# Editing a minibinder against a Eubacteriales MarR protein

The target was a MarR family protein from Eubacteriales, one of a large group of bacterial transcriptional regulators.

Target sequence: MDPTKAIDRLYYNIILNELRMMNESNLYHSITYNSLLYLDLISYTENCTVSFLAGVLRVAKSSVTLKVNELIKQGLVEKKQSEQDRRVYFLTVRPEILEEFKKLDQATNYAVEQVKKQYTPDEMNRFCEMLDAFSSYYNDYCENTTKAKGDSREPESN

The site was mostly helical and lay mainly in the target's N-terminal portion. The binder was a 64-residue minibinder.

Starting sequence: MKTEKEIHEKLMEYLKKEYPELYKEVKKVADRQIKNGEKPAEFAIAFLLKYGLKGAIPGLRKIV

Computed backbone of the complex, before any changes:
């Protein structure tokens, strides 16, 4: 079996089922893909700010502010003023939205538990090592491709 | 304006041709978003940002 095609099938199934969940859940009826992108970033980022989101998404701060205000009106995101700088606001995702994200975690946990029943602990350890290696090289490529367009410097030698 | 309409149309045409089951779900989400006042390009750009770097749908990077 070709590992690349296996990974492609995994990603396709994840995407398809995320969209199915968006279509089947009343909570997701007012949540767009653009909104889910924001919710994911906010949920994973301690002390998330509008400036952070603008930088990561490479969009104007004014566009992020409009989107964040929309998410707050929809009851998906909350603002909390920083204790250290009163001009700074931190963003959080409301708990009921995080409960829906747990459904995706449950699918992953179920799949892992079924796979564990078929393989030895040593085989599962090697699987984890392969996943870590894949993730590392995948991130390296994505970071280099994103930065290389504007970077004219020669690569440094080891 | 035409560029915004074009990227959404190209995305939908690609998905419909190459990934018809995925297209059915994407269309439902996109149609709901547009009915709620979102621009078609906002959905298309977010979809491409979230999934365009993954290999599972290799033609997505060309739509941008």
């Amino acid at each position: 079996m070709d590992p690349t095609k296996a990974i492609d099938r995994l990603y396709y199934n994840i995407i398809l089922n995320e969209l199915r969940m968006m279509n089947e859940s009343n909570l997701y009826h007012s949540i767009t893909y653009n909104s889910l992108l924001y919710l994911d970033l906010i949920s994973y980022t301690e002390n998330c700010t509008v400036s952070f989101l603008a930088g990561v998404l490479r969009v104007a701060k004014s566009s992020v502010t409009l989107k964040v205000n929309e998410l707050i009106k929809q009851g998906l995101v909350e603002k909390k003023q920083s204790e250290q700088d009163r001009r700074v606001y931190f963003l959080t995702v409301r708990p009921e939205i995080l409960e829906e994200f747990k459904k995706l975690d449950q699918a992953t946990n179920y799949a892992v538990e079924q796979v564990k029943k078929q393989y030895t602990p040593d085989e599962m350890n090697r699987f984890c090592e392969m996943l870590d290696a894949f993730s590392s090289y995948y991130n390296d490529y994505c970071e280099n491709t994103t930065k290389a367009k504007g970077d004219s410097r020669e690569p440094e030698s080891n | 304006m035409k560029t915004e309409k074009e990227i959404h149309e190209k995305l939908m045409e690609y998905l419909k041709k190459e990934y018809p089951e995925l297209y059915k779900e994407v269309k439902k989400v996109a149609d709901r978003q547009i009915k709620n006042g979102e621009k078609p390009a906002e959905f298309a750009i977010a979809f491409l940002l979230k999934y365009g770097l993954k290999g599972a749908i290799p033609g997505l990077r060309k739509i941008v």

All structures and outcomes here were computed, and none was measured. Each mutant was made from, and compared with, the best design so far, called the current lead.

## Ala56Val

Ala56Val left predicted binding essentially unchanged. In a binder loop, alanine had rested against target Asp8, Tyr11 and Tyr12. Valine kept only Tyr11, and binder Lys54 lost its contact with that ring. The extra bulk brought no extra packing, and alanine stayed.

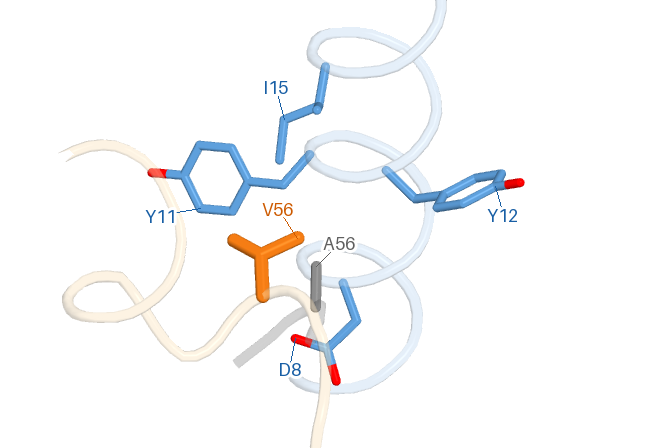
Ala56Val, with the old side chain in gray, the new one in orange, and target Asp8, Tyr11, Tyr12 and Ile15 in blue. Here and below, any dashes link polar atoms that lie close in one sampled model; the text goes by what most predictions agree on, which may be fewer bonds.

## Asn36Thr

The calculation was indifferent to Asn36Thr. This asparagine in binder helix 2 only grazed target His29, and threonine found no stable partner. Contacts from binder Lys54 to target Tyr11 and from binder Ala56 to target Asp8 also lapsed, at no evident cost. The edit was dropped.

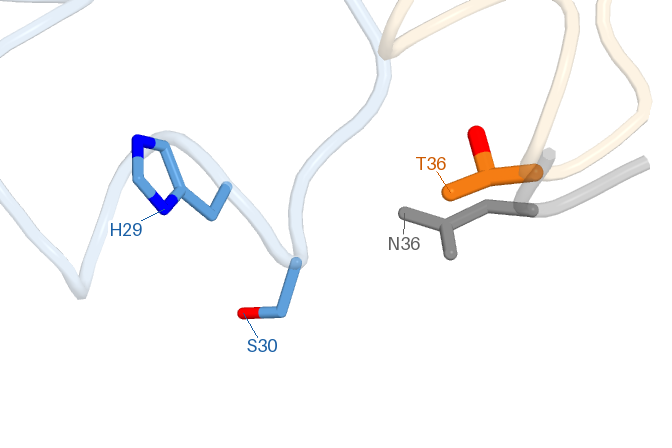
Asn36Thr beside target His29 and Ser30.

## Leu22Ile

Leu22Ile had a neutral predicted effect and was not kept. From helix 2, leucine lay against target Tyr12, Leu16 and Leu19. Isoleucine held Tyr12 and Leu16 but missed Leu19, suggesting that this hydrophobic patch tolerated some variation in aliphatic shape.

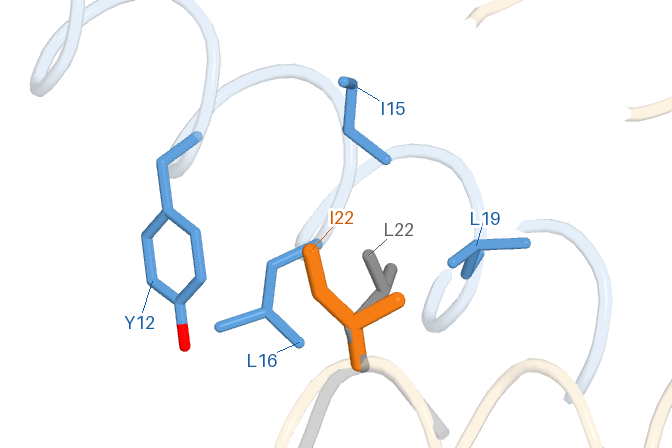
Leu22Ile with target Tyr12, Ile15, Leu16 and Leu19.

## Val29Ile

Val29Ile improved predicted binding and became the current lead. Valine in helix 2 had touched target Met22, whereas isoleucine also reached Leu19 and Asn23. The additional carbon probably filled spare room against the target helix while preserving valine's branching near the backbone.

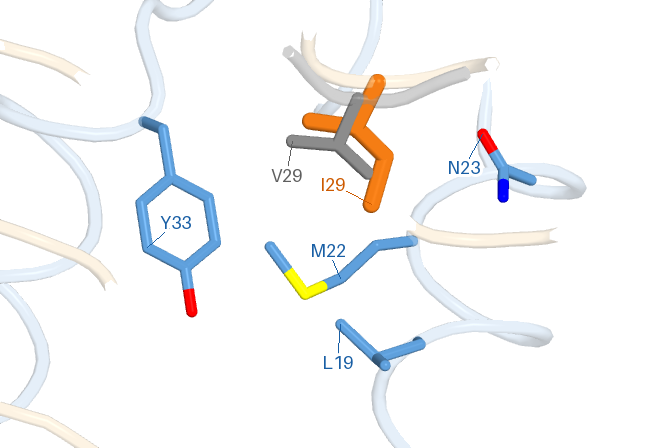
Val29Ile with target Leu19, Met22, Asn23 and Tyr33.

## Arg32Ser

Arg32Ser was disfavored by the calculation. The helix 2 arginine had hydrogen-bonded to target Asn23 and leaned on His29, while serine only brushed His29. Serine was probably too short to do either job, and renewed packing of binder Leu22 against target Leu19 did not compensate. Arginine was retained.

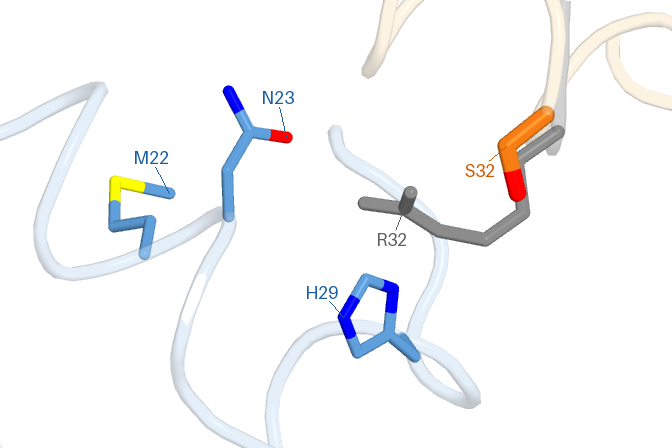
Arg32Ser near target Met22, Asn23 and His29.

## Glu25Asp

Glu25Asp was predicted to diminish binding and was discarded. Glutamate in helix 2 had packed against target Leu19 and Arg20, formed a salt bridge with Arg20, and hydrogen-bonded to Asn23 through both backbone and side chain. The mutant could not be placed reliably, so its contacts were unknown. Since aspartate keeps the charge but is one methylene shorter, lost reach was a plausible cause.

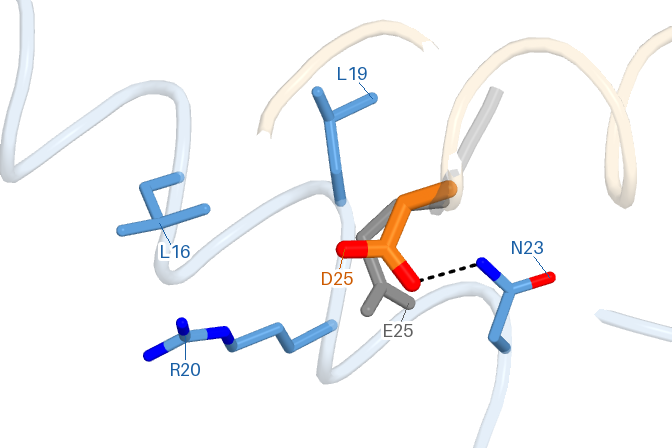
Glu25Asp with target Leu16, Leu19, Arg20 and Asn23.

## Gln33Asp/Glu42Asp/Lys54Thr

The calculation favored Gln33Asp/Glu42Asp/Lys54Thr, and all three edits joined Val29Ile in the current lead. In helix 2, Asp33 kept glutamine's contact with target Thr32 and its hydrogen bond to the Tyr33 backbone, but gave up packing against Tyr33 and a bond to the Ile31 backbone. Binder position 42, in helix 3, had no lasting target contact in either form. In the binder loop, Thr54 lost the backbone hydrogen bond that lysine had made to target Tyr138.

Binder Leu22 gained contact with target Leu19, but overall the contacts did not explain the improvement, and no single edit could be credited.

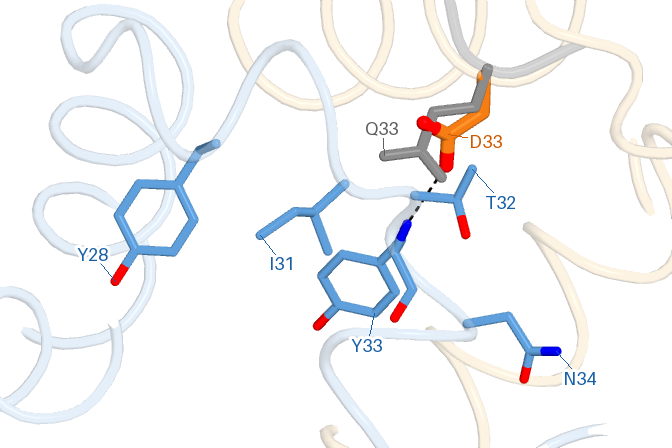
Gln33Asp with target Tyr28, Ile31, Thr32, Tyr33 and Asn34.

## Leu49Ala

With Leu49Ala, predicted binding stayed about level. Leucine in helix 3 had packed against target Leu37, which alanine hardly reached. That contact apparently contributed little, though the current lead kept its leucine.

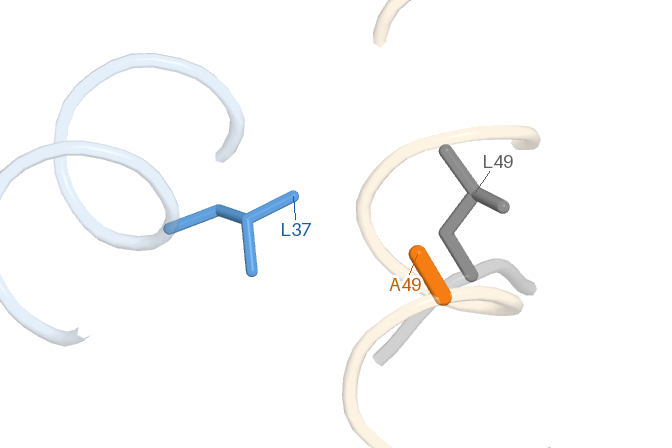
Leu49Ala beside target Leu37.

## Lys28Gly/Gly55Lys

Lys28Gly/Gly55Lys made no appreciable difference to predicted binding and was set aside. Glycine in helix 2 gave up most of lysine's contact with target Asn23, while the new loop lysine only skimmed target Thr4 and Asp8. Binder Ala56 gained packing against target Tyr12, but the losses included the hydrogen bond from binder Arg32 to target Asn23. These shifts may have been minor, or may have cancelled.

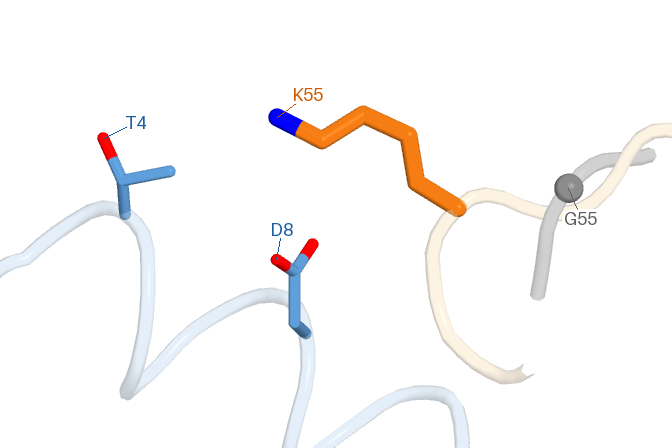
Gly55Lys near target Thr4 and Asp8.

## Tyr19Phe/Asp33Glu/Phe47Tyr

The predicted effect of Tyr19Phe/Asp33Glu/Phe47Tyr was negative, so the current lead stood. Phe19, in a binder loop, still met target Tyr12, and Glu33 reproduced aspartate's contacts. Tyr47 in helix 3 kept target Tyr33 and added Leu19.

Among other shifts, binder Ile29 lost target Tyr33, and binder Leu49 traded target Leu37 for target Leu57. The new hydroxyl at position 47 may have disturbed nearby packing, but the three edits could not be separated here.

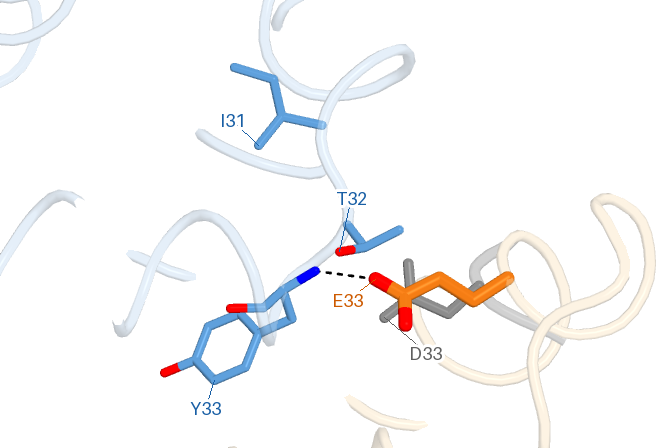
Asp33Glu with target Ile31, Thr32 and Tyr33.

## Glu21Tyr/Lys50Asn/Tyr51Phe

Predicted binding was reduced by Glu21Tyr/Lys50Asn/Tyr51Phe, and none of the edits was kept. Tyr21 in helix 2 exchanged a salt bridge with target Arg20 for glancing contact with Tyr12 and Leu16. In helix 3, Asn50 hydrogen-bonded to target Tyr33 but lost lysine's salt bridges to Glu18 and Asp40. Binder Phe51 still touched target Ile15 but, lacking a hydroxyl, lost the hydrogen bonds to Glu18 and Tyr33.

Removing so many polar partners together probably caused the decline, although each edit's share was unknown.

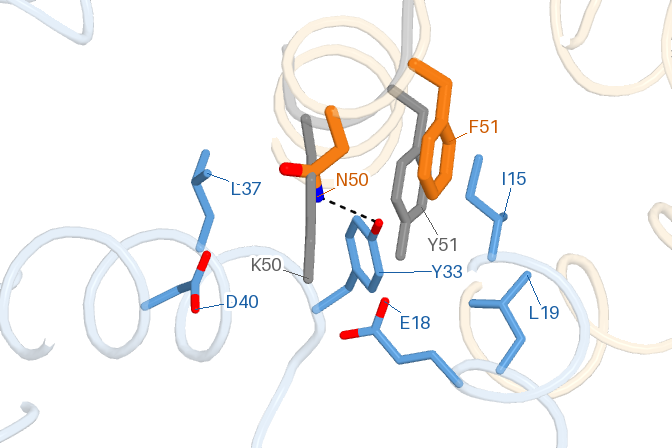
Lys50Asn and Tyr51Phe with target Ile15, Glu18, Tyr33 and Asp40.

## Leu22Arg

Leu22Arg was strongly disfavored by the calculation and was rejected. Leucine had nestled among target Tyr12, Leu16 and Leu19, and the arginine mutant yielded no trustworthy bound arrangement. Given that isoleucine had been tolerated, the likely problem was forcing a long, charged side chain into a hydrophobic patch.

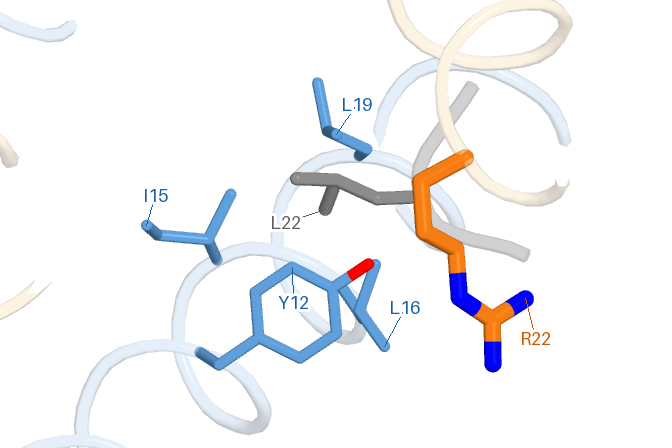
Leu22Arg with target Tyr12, Ile15, Leu16 and Leu19.

## Tyr19Phe

On its own, Tyr19Phe left predicted binding much the same and was not adopted. Either ring lay against target Tyr12, so the hydroxyl seemed dispensable. This suggested that the earlier decline with Tyr19Phe/Asp33Glu/Phe47Tyr came from one of the other edits or from the combination.

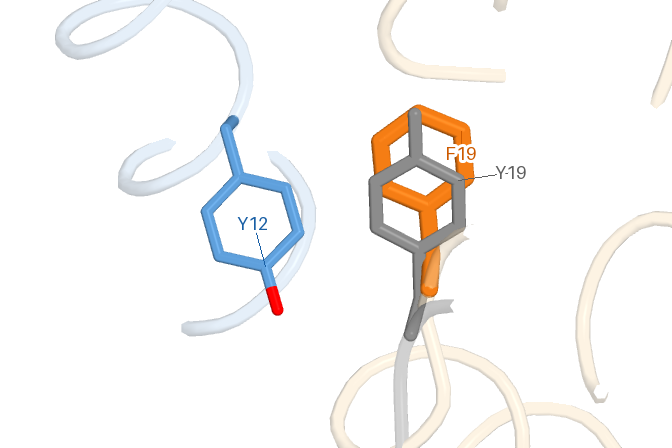
Tyr19Phe beside target Tyr12.

## Ile45Arg/Ile57Leu

Ile45Arg/Ile57Leu was predicted to boost binding, and both edits entered the current lead. Ile45 in helix 3 had lacked a steady partner, and arginine only brushed target Asn34 and Val59. In the binder loop, Leu57 replaced isoleucine's packing against target Ile15 with light contact to Tyr12 and Ile15.

Binder Ala56 gained target Tyr12, but binder Lys50 lost target Tyr33, and binder Glu38 approached the like-charged target Glu70. These mixed changes offered no clear explanation for the gain.

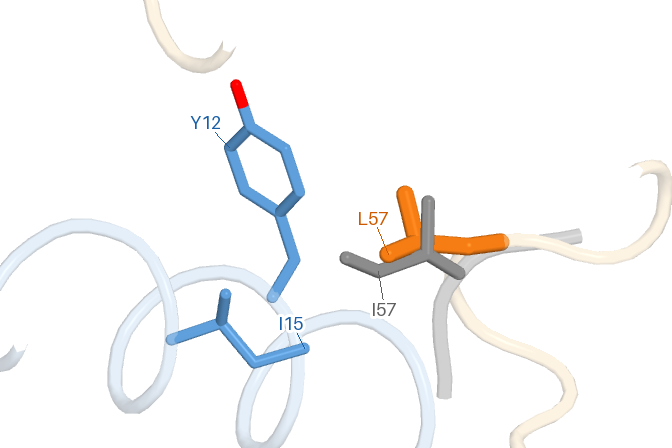
Ile57Leu near target Tyr12 and Ile15.

## Ala30Val

Ala30Val had a positive predicted effect and was carried forward. Neither side chain at this helix 2 position made steady contact with the target. However, new hydrogen bonds linked binder Asn36 to the backbone of target His29, and binder Glu38 to target Thr32. Valine may have acted indirectly, adjusting the binder's own packing so that these residues met the target more closely.

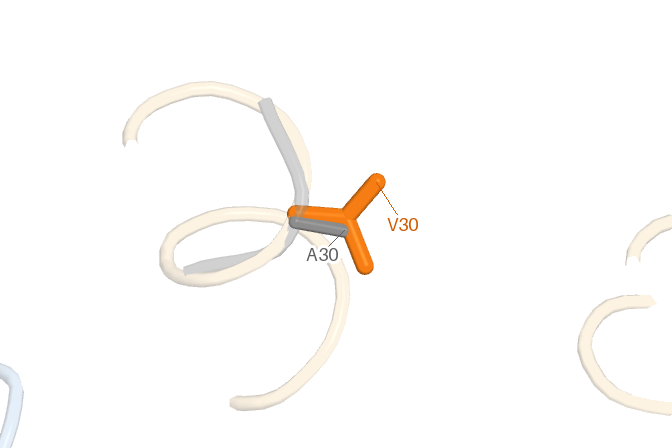
Ala30Val, with no target residue close enough to be drawn.

## Ile29Leu/Arg32Tyr

Ile29Leu/Arg32Tyr lowered predicted binding and was dropped. In helix 2, Leu29 kept target Leu19 and Asn23 but lost Met22 and Tyr33. Tyr32 packed against target His29 and Thr32 and bonded to the His29 backbone, giving up arginine's hydrogen bonds to Asn23 and the Met22 backbone. Binder Asn36 lost its own bond to His29, and new bonds to target Asn34 did not compensate. A looser fit around target Met22 was a plausible cause, with either edit potentially responsible.

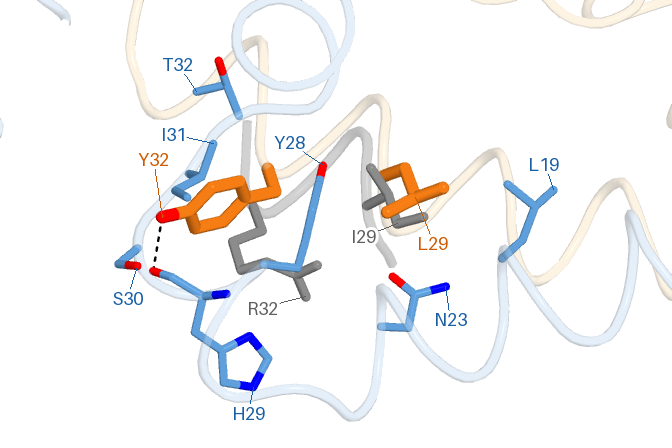
Ile29Leu and Arg32Tyr with target Leu19, Asn23, His29 and Thr32.

## The final design and the target's preferences

The best design was the current lead after Ala30Val, carrying Val29Ile/Ala30Val/Gln33Asp/Glu42Asp/Ile45Arg/Lys54Thr/Ile57Leu. Its predicted binding was greatly improved over the start, and its interface was modelled with confidence.

Final sequence: MKTEKEIHEKLMEYLKKEYPELYKEVKKIVDRDIKNGEKPADFARAFLLKYGLTGALPGLRKIV

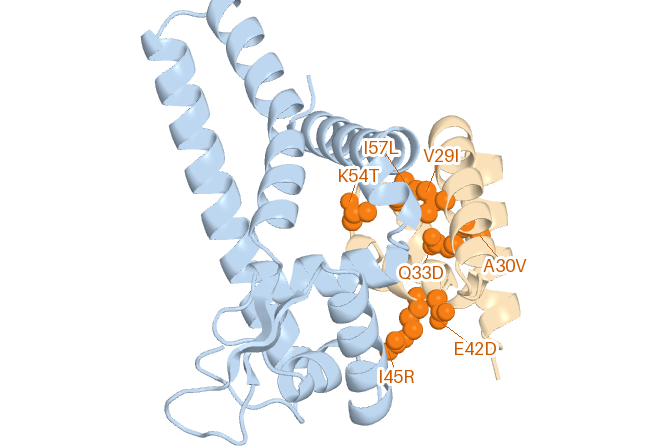
The final complex, with the target in pale blue, the binder in pale orange, and side chains that differ from the start as orange spheres.

The predictions favored aliphatic side chains at binder positions 22 and 29. Leucine or isoleucine suited position 22, facing the patch around target Tyr12 and Leu16. Isoleucine was preferred to valine at 29, where it finally spanned target Leu19, Met22, Asn23 and Tyr33. Aromatic rings extended this surface, with tyrosine or phenylalanine at binder position 19 against target Tyr12, and binder Phe43 and Phe47 against target Tyr33.

Around that core, the calculation favored long polar side chains: binder Glu25 for target Arg20 and Asn23, and binder Arg32 for target Asn23 and His29. Evidence from combined edits also supported keeping binder Glu21, Lys50 and Tyr51, which together engaged target Arg20, Glu18 and Asp40. Binder Asp33, Asn36 and Glu38 hydrogen-bonded along the target stretch from His29 to Tyr33, and valine was favored at binder position 30 despite making no steady contact itself.

The predictions argued most strongly against arginine at binder position 22. They also discouraged shortening Glu25 or Arg32, replacing Ile29 and Arg32 together with leucine and tyrosine, and removing the salt bridges and hydroxyl of positions 21, 50 and 51 at once.